# Mutational analysis of a minibinder against a SUI1 domain-containing protein

The target is a SUI1 domain-containing protein from Mesangiospermae.

Target sequence: MSGLDDQIPTAFDPFADANADDSGAGSKEYVHIRVQQRNGRKSLTTVQGLKKEFSYNKILKDVKKEFCCNGTVVQDPELGQVIQLQGDQRKNVSTFLVQAGIVKKDHIKIHGF

Starting binder sequence: GPREEMIDILEDILFDLLVRLIDVKDRLEDAGGDSPALIREIEYLERNIEFVQRMIARLRRQQ

Predicted starting complex, target first:
């Protein structure tokens, strides 16, 4: 059941990227902020792609307090933890994440409408 | 196709479950965290959300 699925990542060498040099950017990791409206009455704003070391519940608590909105953290088998906010909070949460230093502005993609 | 249509249906179900979860969590907070009925409903909703999410992921991998 376990062990054999954890192959030794010998092909992955963090120094190989450094040898490619000072471009050291590697792959960019984006935070995606989306809004959707179904059922005609409510919308949901979804925040995905935050780094795992952040406390999503603390981020959610601060966002709920600052913008007086409701929300929850949800576990997604493909995306990991995802913050769900009620309403169209795209501008509010993107501004908060940047001002708090959680994500750089050029690493946020805002989708919808 | 039939797979994309099923995914869309499941995403509608997921959306509704998420809206309900947010509402129930808000009601539990308003009740001071002291409502066994609301706590049970949250657990039910979270289990169903996980189930629907897994179905969507499975269907997407089949494409």
């Amino acid at each position: 059941m376990s062990g054999l699925d954890d192959q030794i990542p010998t092909a992955f060498d963090p120094f190989a990227d450094a040898n490619a040099d000072d471009s050291g950017a590697g792959s960019k990791e984006y935070v995606h902020i989306r809004v959707q409206q179904r059922n005609g009455r409510k919308s949901l704003t979804t925040v995905q792609g935050l780094k795992k070391e952040f406390s999503y519940n603390k981020i959610l608590k601060d966002v709920k307090k600052e913008f007086c909105c409701n929300g929850t953290v949800v576990q997604d088998p493909e995306l990991g933890q995802v913050i769900q906010l009620q309403g169209d909070q795209r501008k509010n949460v993107s501004t908060f994440l940047v001002q708090a230093g959680i994500v750089k502005k050029d690493h946020i993609k805002i989708h919808g409408f | 196709g039939p797979r994309e249509e099923m995914i869309d249906i499941l995403e509608d179900i997921l959306f509704d479950l998420l809206v309900r979860l947010i509402d129930v969590k808000d009601r539990l907070e308003d009740a001071g965290g002291d409502s066994p009925a609301l706590i049970r409903e949250i657990e039910y909703l979270e289990r169903n959300i996980e189930f629907v999410q897994r179905m969507i992921a499975r269907l997407r991998r089949q494409q």

All structures and outcomes described here are model predictions, and none comes from experiment.

## 1. R54→Q

The first step mutates R54, on the binder's second helix, which only grazes the target's loop residue P77. Against the baseline, here the starting design, predicted binding is about equivalent, and the mutation is set aside. Q54 rests more fully on P77, but neither this contact nor the lost charge seems to matter much.

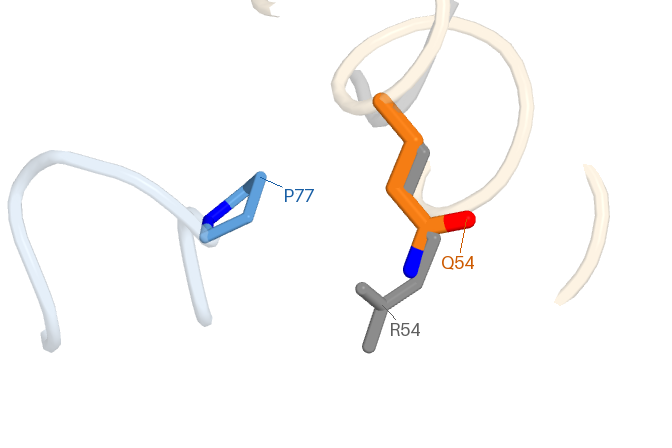
R54→Q beside target P77, with the old side chain in gray, the new one in orange and target residues in blue. The close-ups each come from a single predicted structure, whose polar contacts are dashed; only those that persist from model to model count as bonds in the text.

## 2. I22→L/D23→S

On the binder's first helix, I22 lies against target N70, G71, T72, Q84 and Q86, while D23 has no steady partner. Predicted binding deteriorates sharply after the pair, and the baseline stands. The variant cannot be placed reliably on the target. Leucine is as hydrophobic as isoleucine but branches farther from the backbone, so shape may matter here, although S23 could also contribute.

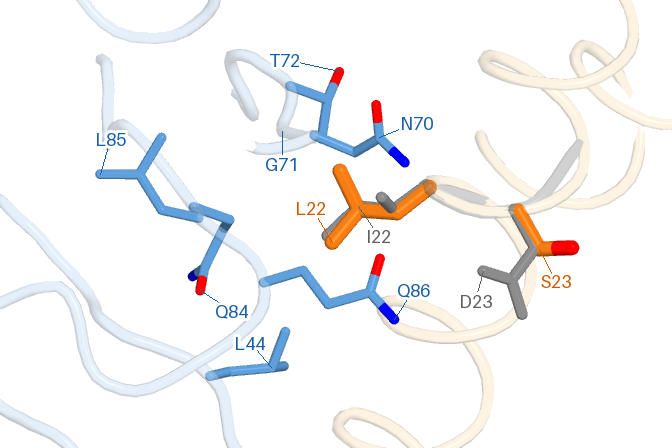
I22→L/D23→S laid onto the baseline pose, near target N70, G71, T72, Q84 and Q86.

## 3. D8→Q/D23→E

Binder D8, early in the first helix, forms a salt bridge with target R38, and D23 makes no lasting contact. With both mutations, predicted binding rises, and the variant becomes the baseline. Q8 only brushes R38 and E23 finds no partner, so the contacts do not explain the gain. Both new residues suit a helix better than aspartate does, which may help, but their effects cannot be separated.

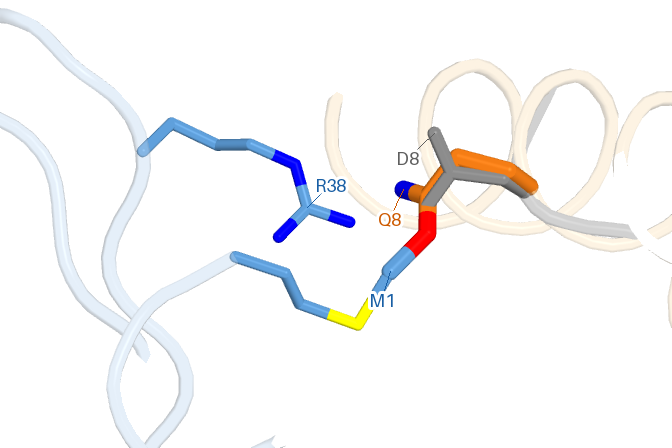
D8→Q near target R38 and M1, with the previous binder laid onto the new pose.

## 4. I22→S/Q63→G

Binder I22 covers target N70, G71, T72 and Q84, whereas Q63, the binder's last residue, has no regular contact. The computed verdict is strongly detrimental, and the pair is discarded. No dependable pose emerges. Small, polar serine probably cannot cover the surface that isoleucine buries, though the terminal glycine is not tested separately.

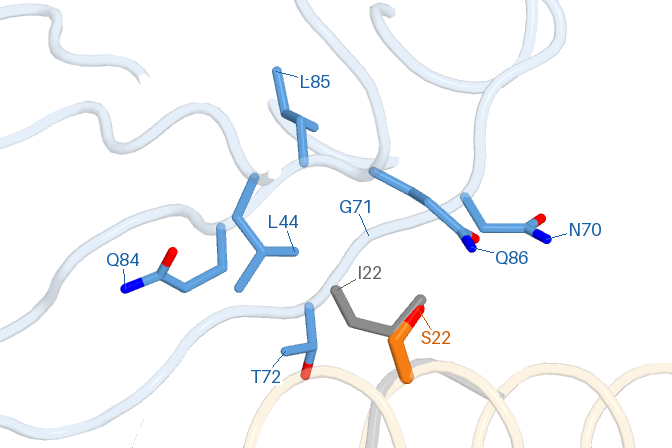
I22→S laid onto the baseline pose, near target N70, G71, T72 and Q84.

## 5. F15→T/L21→V

On the first helix, binder F15 spreads across the target's strand residues Q36, R38, K42, S43 and L44, and L21 lightly touches T72 and V74. Relative to the baseline, the variant is predicted to bind far worse and is dropped. The pose shifts, with T15 packing only on L44 and V21 just reaching T72. Losing the broad aromatic face is a plausible cause, but both side chains shrink at once.

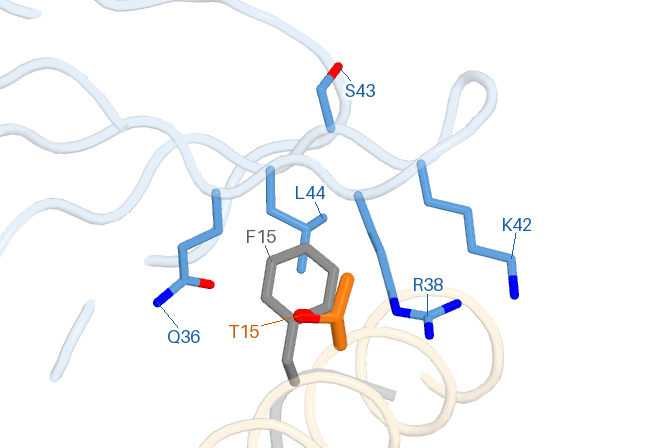
F15→T with target Q36, R38, K42, S43 and L44.

## 6. I49→E/A57→N

On the binder's second helix, I49 skims target V74 and A57 sits against E78. Modelled binding deteriorates greatly, so neither mutation is kept. The new residues touch the same partners, but binder L18 loses its packing on V74 and binder Q53 its packing on P77. A charge beside hydrophobic V74, or asparagine's poor fit to a helix, may unsettle the neighbouring contacts.

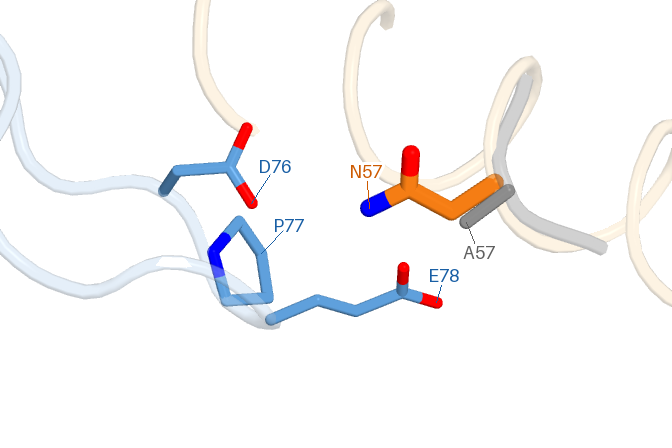
A57→N beside target D76, P77 and E78.

## 7. D26→A

Binder D26, on the first helix, leans on the target's loop residue N70. Given alanine here, expected binding rises, and this design becomes the baseline. A26 hardly reaches N70, and binder R54 no longer packs on P77, so added contact is not the explanation. Alanine may instead steady the helix, or avoid the cost of partly burying a carboxylate that has no salt bridge to the target.

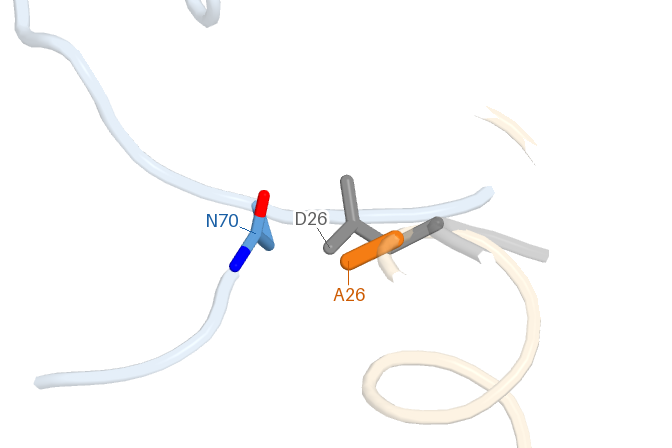
D26→A next to target N70.

## 8. F15→W/K25→L

Binder F15 occupies the target patch of Q36, R38 and K42 to L44, while K25, farther along the same helix, packs on and hydrogen-bonds to T72. The pair is predicted to be highly detrimental and is not retained. W15 hydrogen-bonds to the backbone of Q36 but leaves S43, and L25 touches T72 without a hydrogen bond. Binder D12 gains packing on R38, while binder I22 loses T72. Either the bulkier ring or the missing polar group could be responsible.

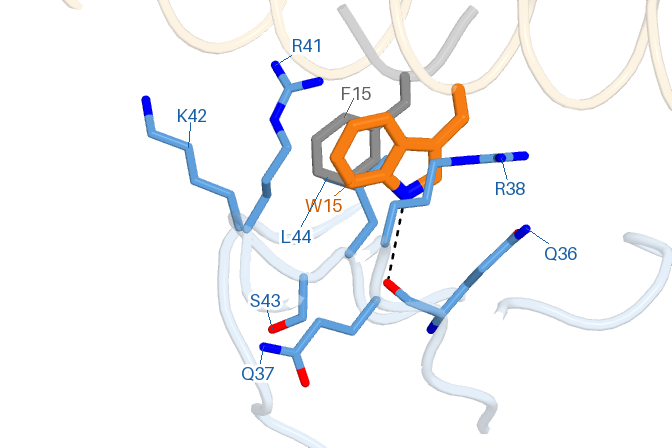
F15→W among target Q36, R38, K42, S43 and L44.

## 9. F15→L/A57→M

This step mutates binder F15, on that same strand patch, and A57, which meets target E78. Predicted binding is worse than the baseline's, and the baseline is unchanged. L15 keeps Q36, R38 and L44 but gives up K42 and S43, while M57 reaches both P77 and E78. New contacts from binder V19 to K42, I22 to L44 and R61 to E78 do not compensate. Leucine may only partly replace the flat ring, although methionine's share is unknown.

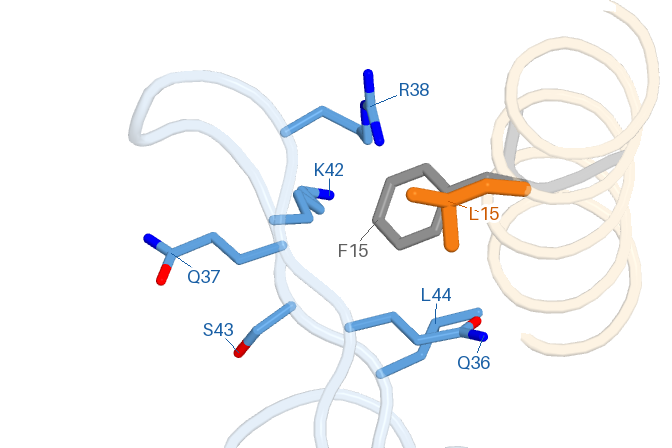
F15→L with target Q36, R38, K42, S43 and L44.

## 10. F15→Y/A26→M

Binder F15 lies over target Q36, R38 and K42 to L44, and A26 is at the edge of N70. After these mutations, computed binding deteriorates markedly, and both are discarded. Y15 hydrogen-bonds to the backbone of K42 but no longer packs on K42 or S43. M26 packs on N70, and binder D12 on R38. The hydroxyl may displace the ring, or methionine may crowd the target's loop.

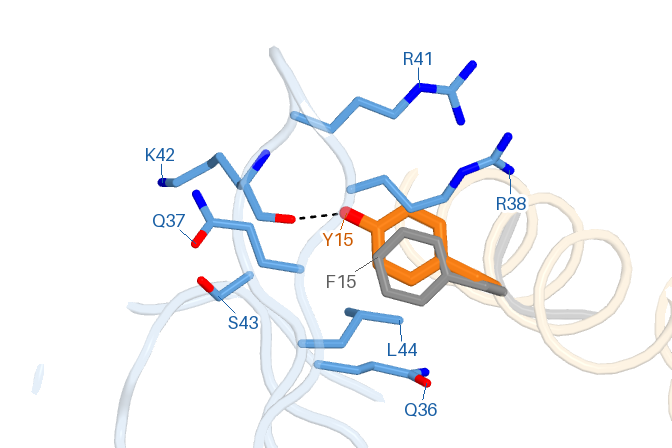
F15→Y near target Q36, R38, K42 and L44.

## 11. K25→E

Binder K25 rests on the target's strand residue T72 and hydrogen-bonds to it. With its charge reversed, predicted binding drops steeply, and the baseline remains. The model finds no convincing pose, so no new contacts can be assigned. This baseline may depend on lysine's long chain and its hydrogen bond to stay in position.

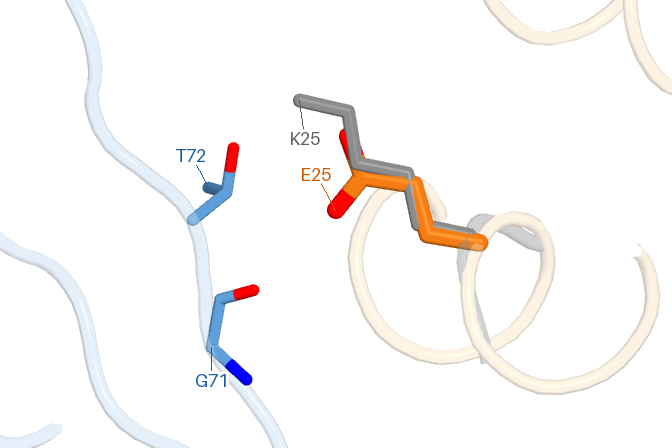
K25→E laid onto the baseline pose, beside target G71 and T72.

## 12. E11→F/K25→T

Binder E11, on the first helix, has only marginal contact with target R38, while K25 holds T72. The variant is predicted to be detrimental and is set aside. F11 packs on F12, D13 and P14 near the target's N-terminus, and salt bridges appear from binder D16 to target R38 and from binder R60 to target D13. T25, however, scarcely meets T72. Threonine may be too short, or engaging the N-terminal segment may carry its own cost.

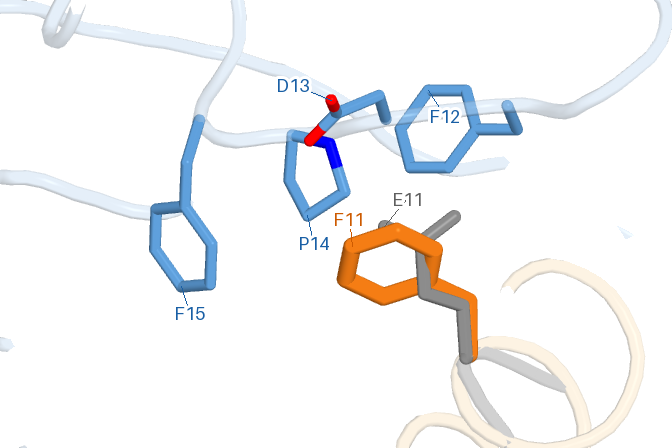
E11→F with target F12, D13, P14 and F15, the previous binder being laid onto the new pose.

## 13. V19→W/K25→E

On the first helix, binder V19 touches target L44, and K25 packs on and hydrogen-bonds to T72. Compared with the baseline, the variant is predicted to bind better, and it becomes the new baseline with both mutations. W19 extends over K42, S43, L44 and Q86, while E25 hydrogen-bonds to T72.

Because K25→E alone fares very poorly on the same baseline in step 11, tryptophan accounts for the difference between those two variants. Its large ring probably anchors the helix well enough for glutamate to engage T72. Whether E25 itself helps is unknown, since W19 is not tested with K25.

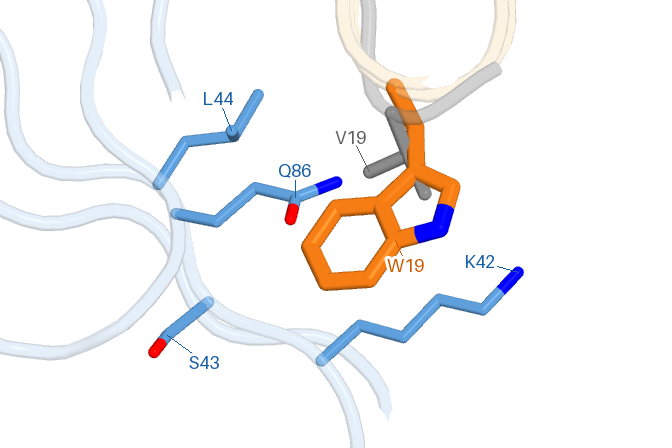
V19→W against target K42, S43, L44 and Q86.

## 14. I22→T/R54→I

Binder I22 contacts target N70, G71, T72, Q84 and Q86, and R54 lies on P77. Predicted binding deteriorates severely, and the pair is dropped. T22 loses Q84 but hydrogen-bonds to Q86, as binder E23 now does, and binder L21 settles on T72. I54 has no steady contact. Position 54 tolerates glutamine in step 1, so suspicion leans toward T22, whose hydrogen bond may be poor compensation for lost nonpolar packing.

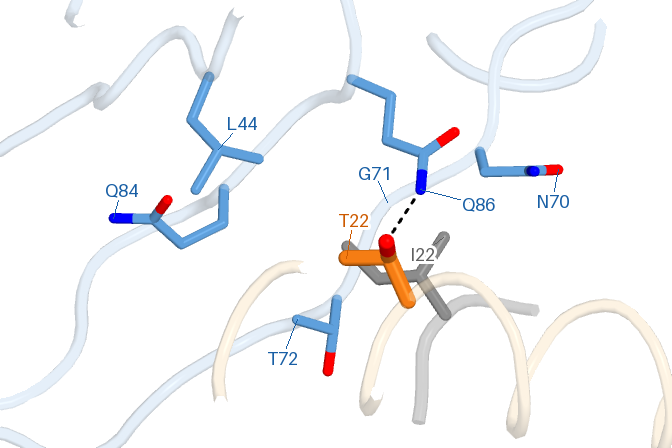
I22→T among target N70, G71, T72, Q84 and Q86.

## 15. W19→M/I22→Q

Binder W19 covers target K42 to L44, and I22 covers N70 to T72 and Q84, with both meeting Q86. Given the two mutations, modelled binding drops drastically, and the baseline holds. No reliable pose is obtained. Replacing a rigid ring and a branched hydrocarbon with flexible chains, one of them polar, probably loosens the centre of the interface.

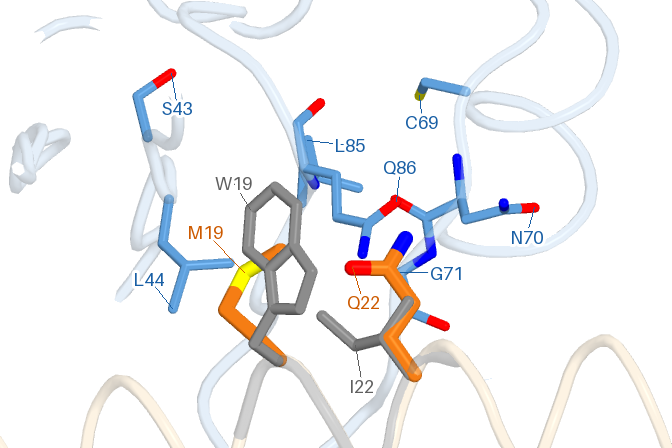
W19→M/I22→Q laid onto the baseline pose, near target S43, L44, N70, G71 and Q86.

## 16. L18→Q/A26→P

On the first helix, binder L18 nestles against target L44, V74 and Q84, and A26 grazes N70. The computed verdict is very unfavorable, and neither mutation is carried forward. Q18 retains only Q84, while P26 stays at the fringe of N70. An amide is a poor partner for hydrophobic L44 and V74, and proline lacks the backbone NH that a helix needs, so either could explain the loss.

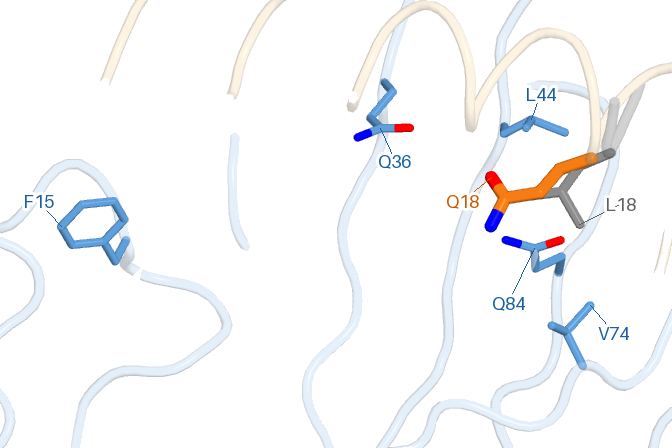
L18→Q near target L44, V74 and Q84.

## 17. R54→D

Binder R54 packs against P77 in the target's loop. With aspartate in its place, predicted binding is roughly equivalent to the baseline's, and arginine stays. D54 makes only faint contact with P77. Together with step 1, this suggests that neither charge nor close packing matters much at this position.

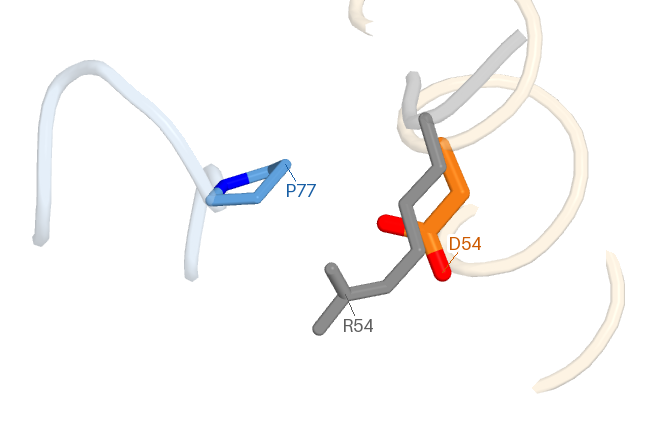
R54→D beside target P77.

## 18. W19→F/I22→H

Binder W19 lies across target K42, S43, L44 and Q86, next to I22 on N70 to T72, Q84 and Q86. Expected binding deteriorates heavily, and the variant is discarded. It has no well-defined pose. Phenylalanine may lack tryptophan's reach, and histidine's polar ring may fit badly in isoleucine's place, but the pair leaves these possibilities unresolved.

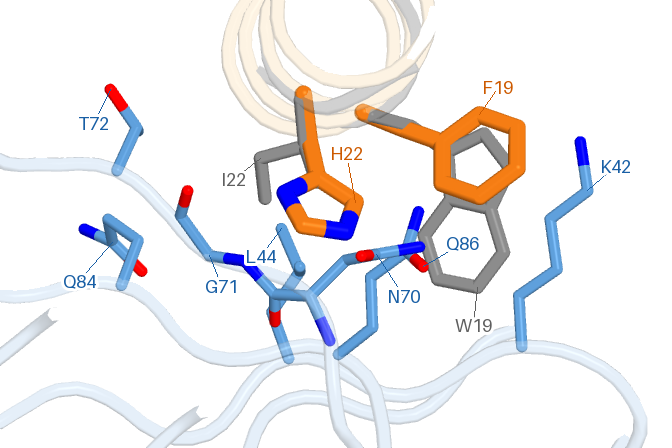
W19→F/I22→H laid onto the baseline pose, near target K42, L44, N70, T72 and Q86.

## The best design and what the target favors

The best design is that of step 13, which carries D8→Q/V19→W/D23→E/K25→E/D26→A. It is predicted to bind far better than the starting design, with a confidently modelled interface.

Final binder sequence: GPREEMIQILEDILFDLLWRLIEVEARLEDAGGDSPALIREIEYLERNIEFVQRMIARLRRQQ

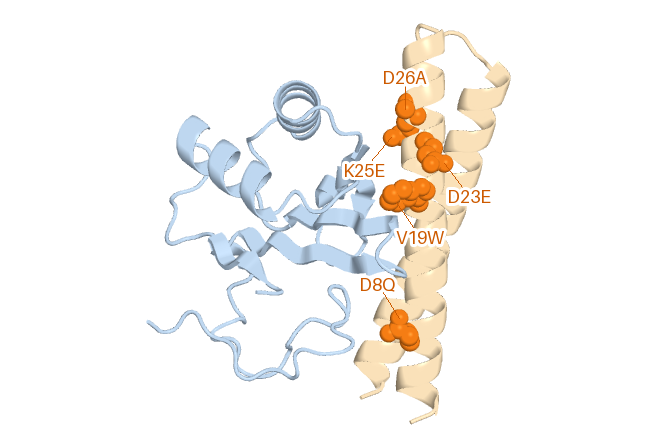
The final complex, with the target in pale blue, the binder in pale orange and side chains that differ from the start as orange spheres.

The predictions favor a hydrophobic face on the binder's first helix, laid across the target's strands. It consists of phenylalanine at 15 over Q36, R38 and K42 to L44, leucine at 18 on L44 and V74, tryptophan at 19 reaching from K42 to Q86, and isoleucine at 22 against N70 to T72, Q84 and Q86. Every variant that replaces F15, L18, W19 or I22 fares worse, although each carries a second mutation.

Polar contacts flank this face, with salt bridges from binder D12 to target R38 and from binder E29 to target K64. Position 25 appears to need a side chain that can hydrogen-bond to T72, with glutamate succeeding only alongside W19. Alanine is favored over aspartate at 26, and the salt bridge from position 8 is dispensable. On the second helix, binder Q53, A57 and R61 meet the target's D76 to E78 loop, while position 54 accepts varied polar residues.

The predictions argue against shrinking or reshaping the central hydrophobic residues, exchanging their packing for hydrogen bonds, or placing proline within the helix. Extra contacts at the edges do not by themselves make a better design against this target.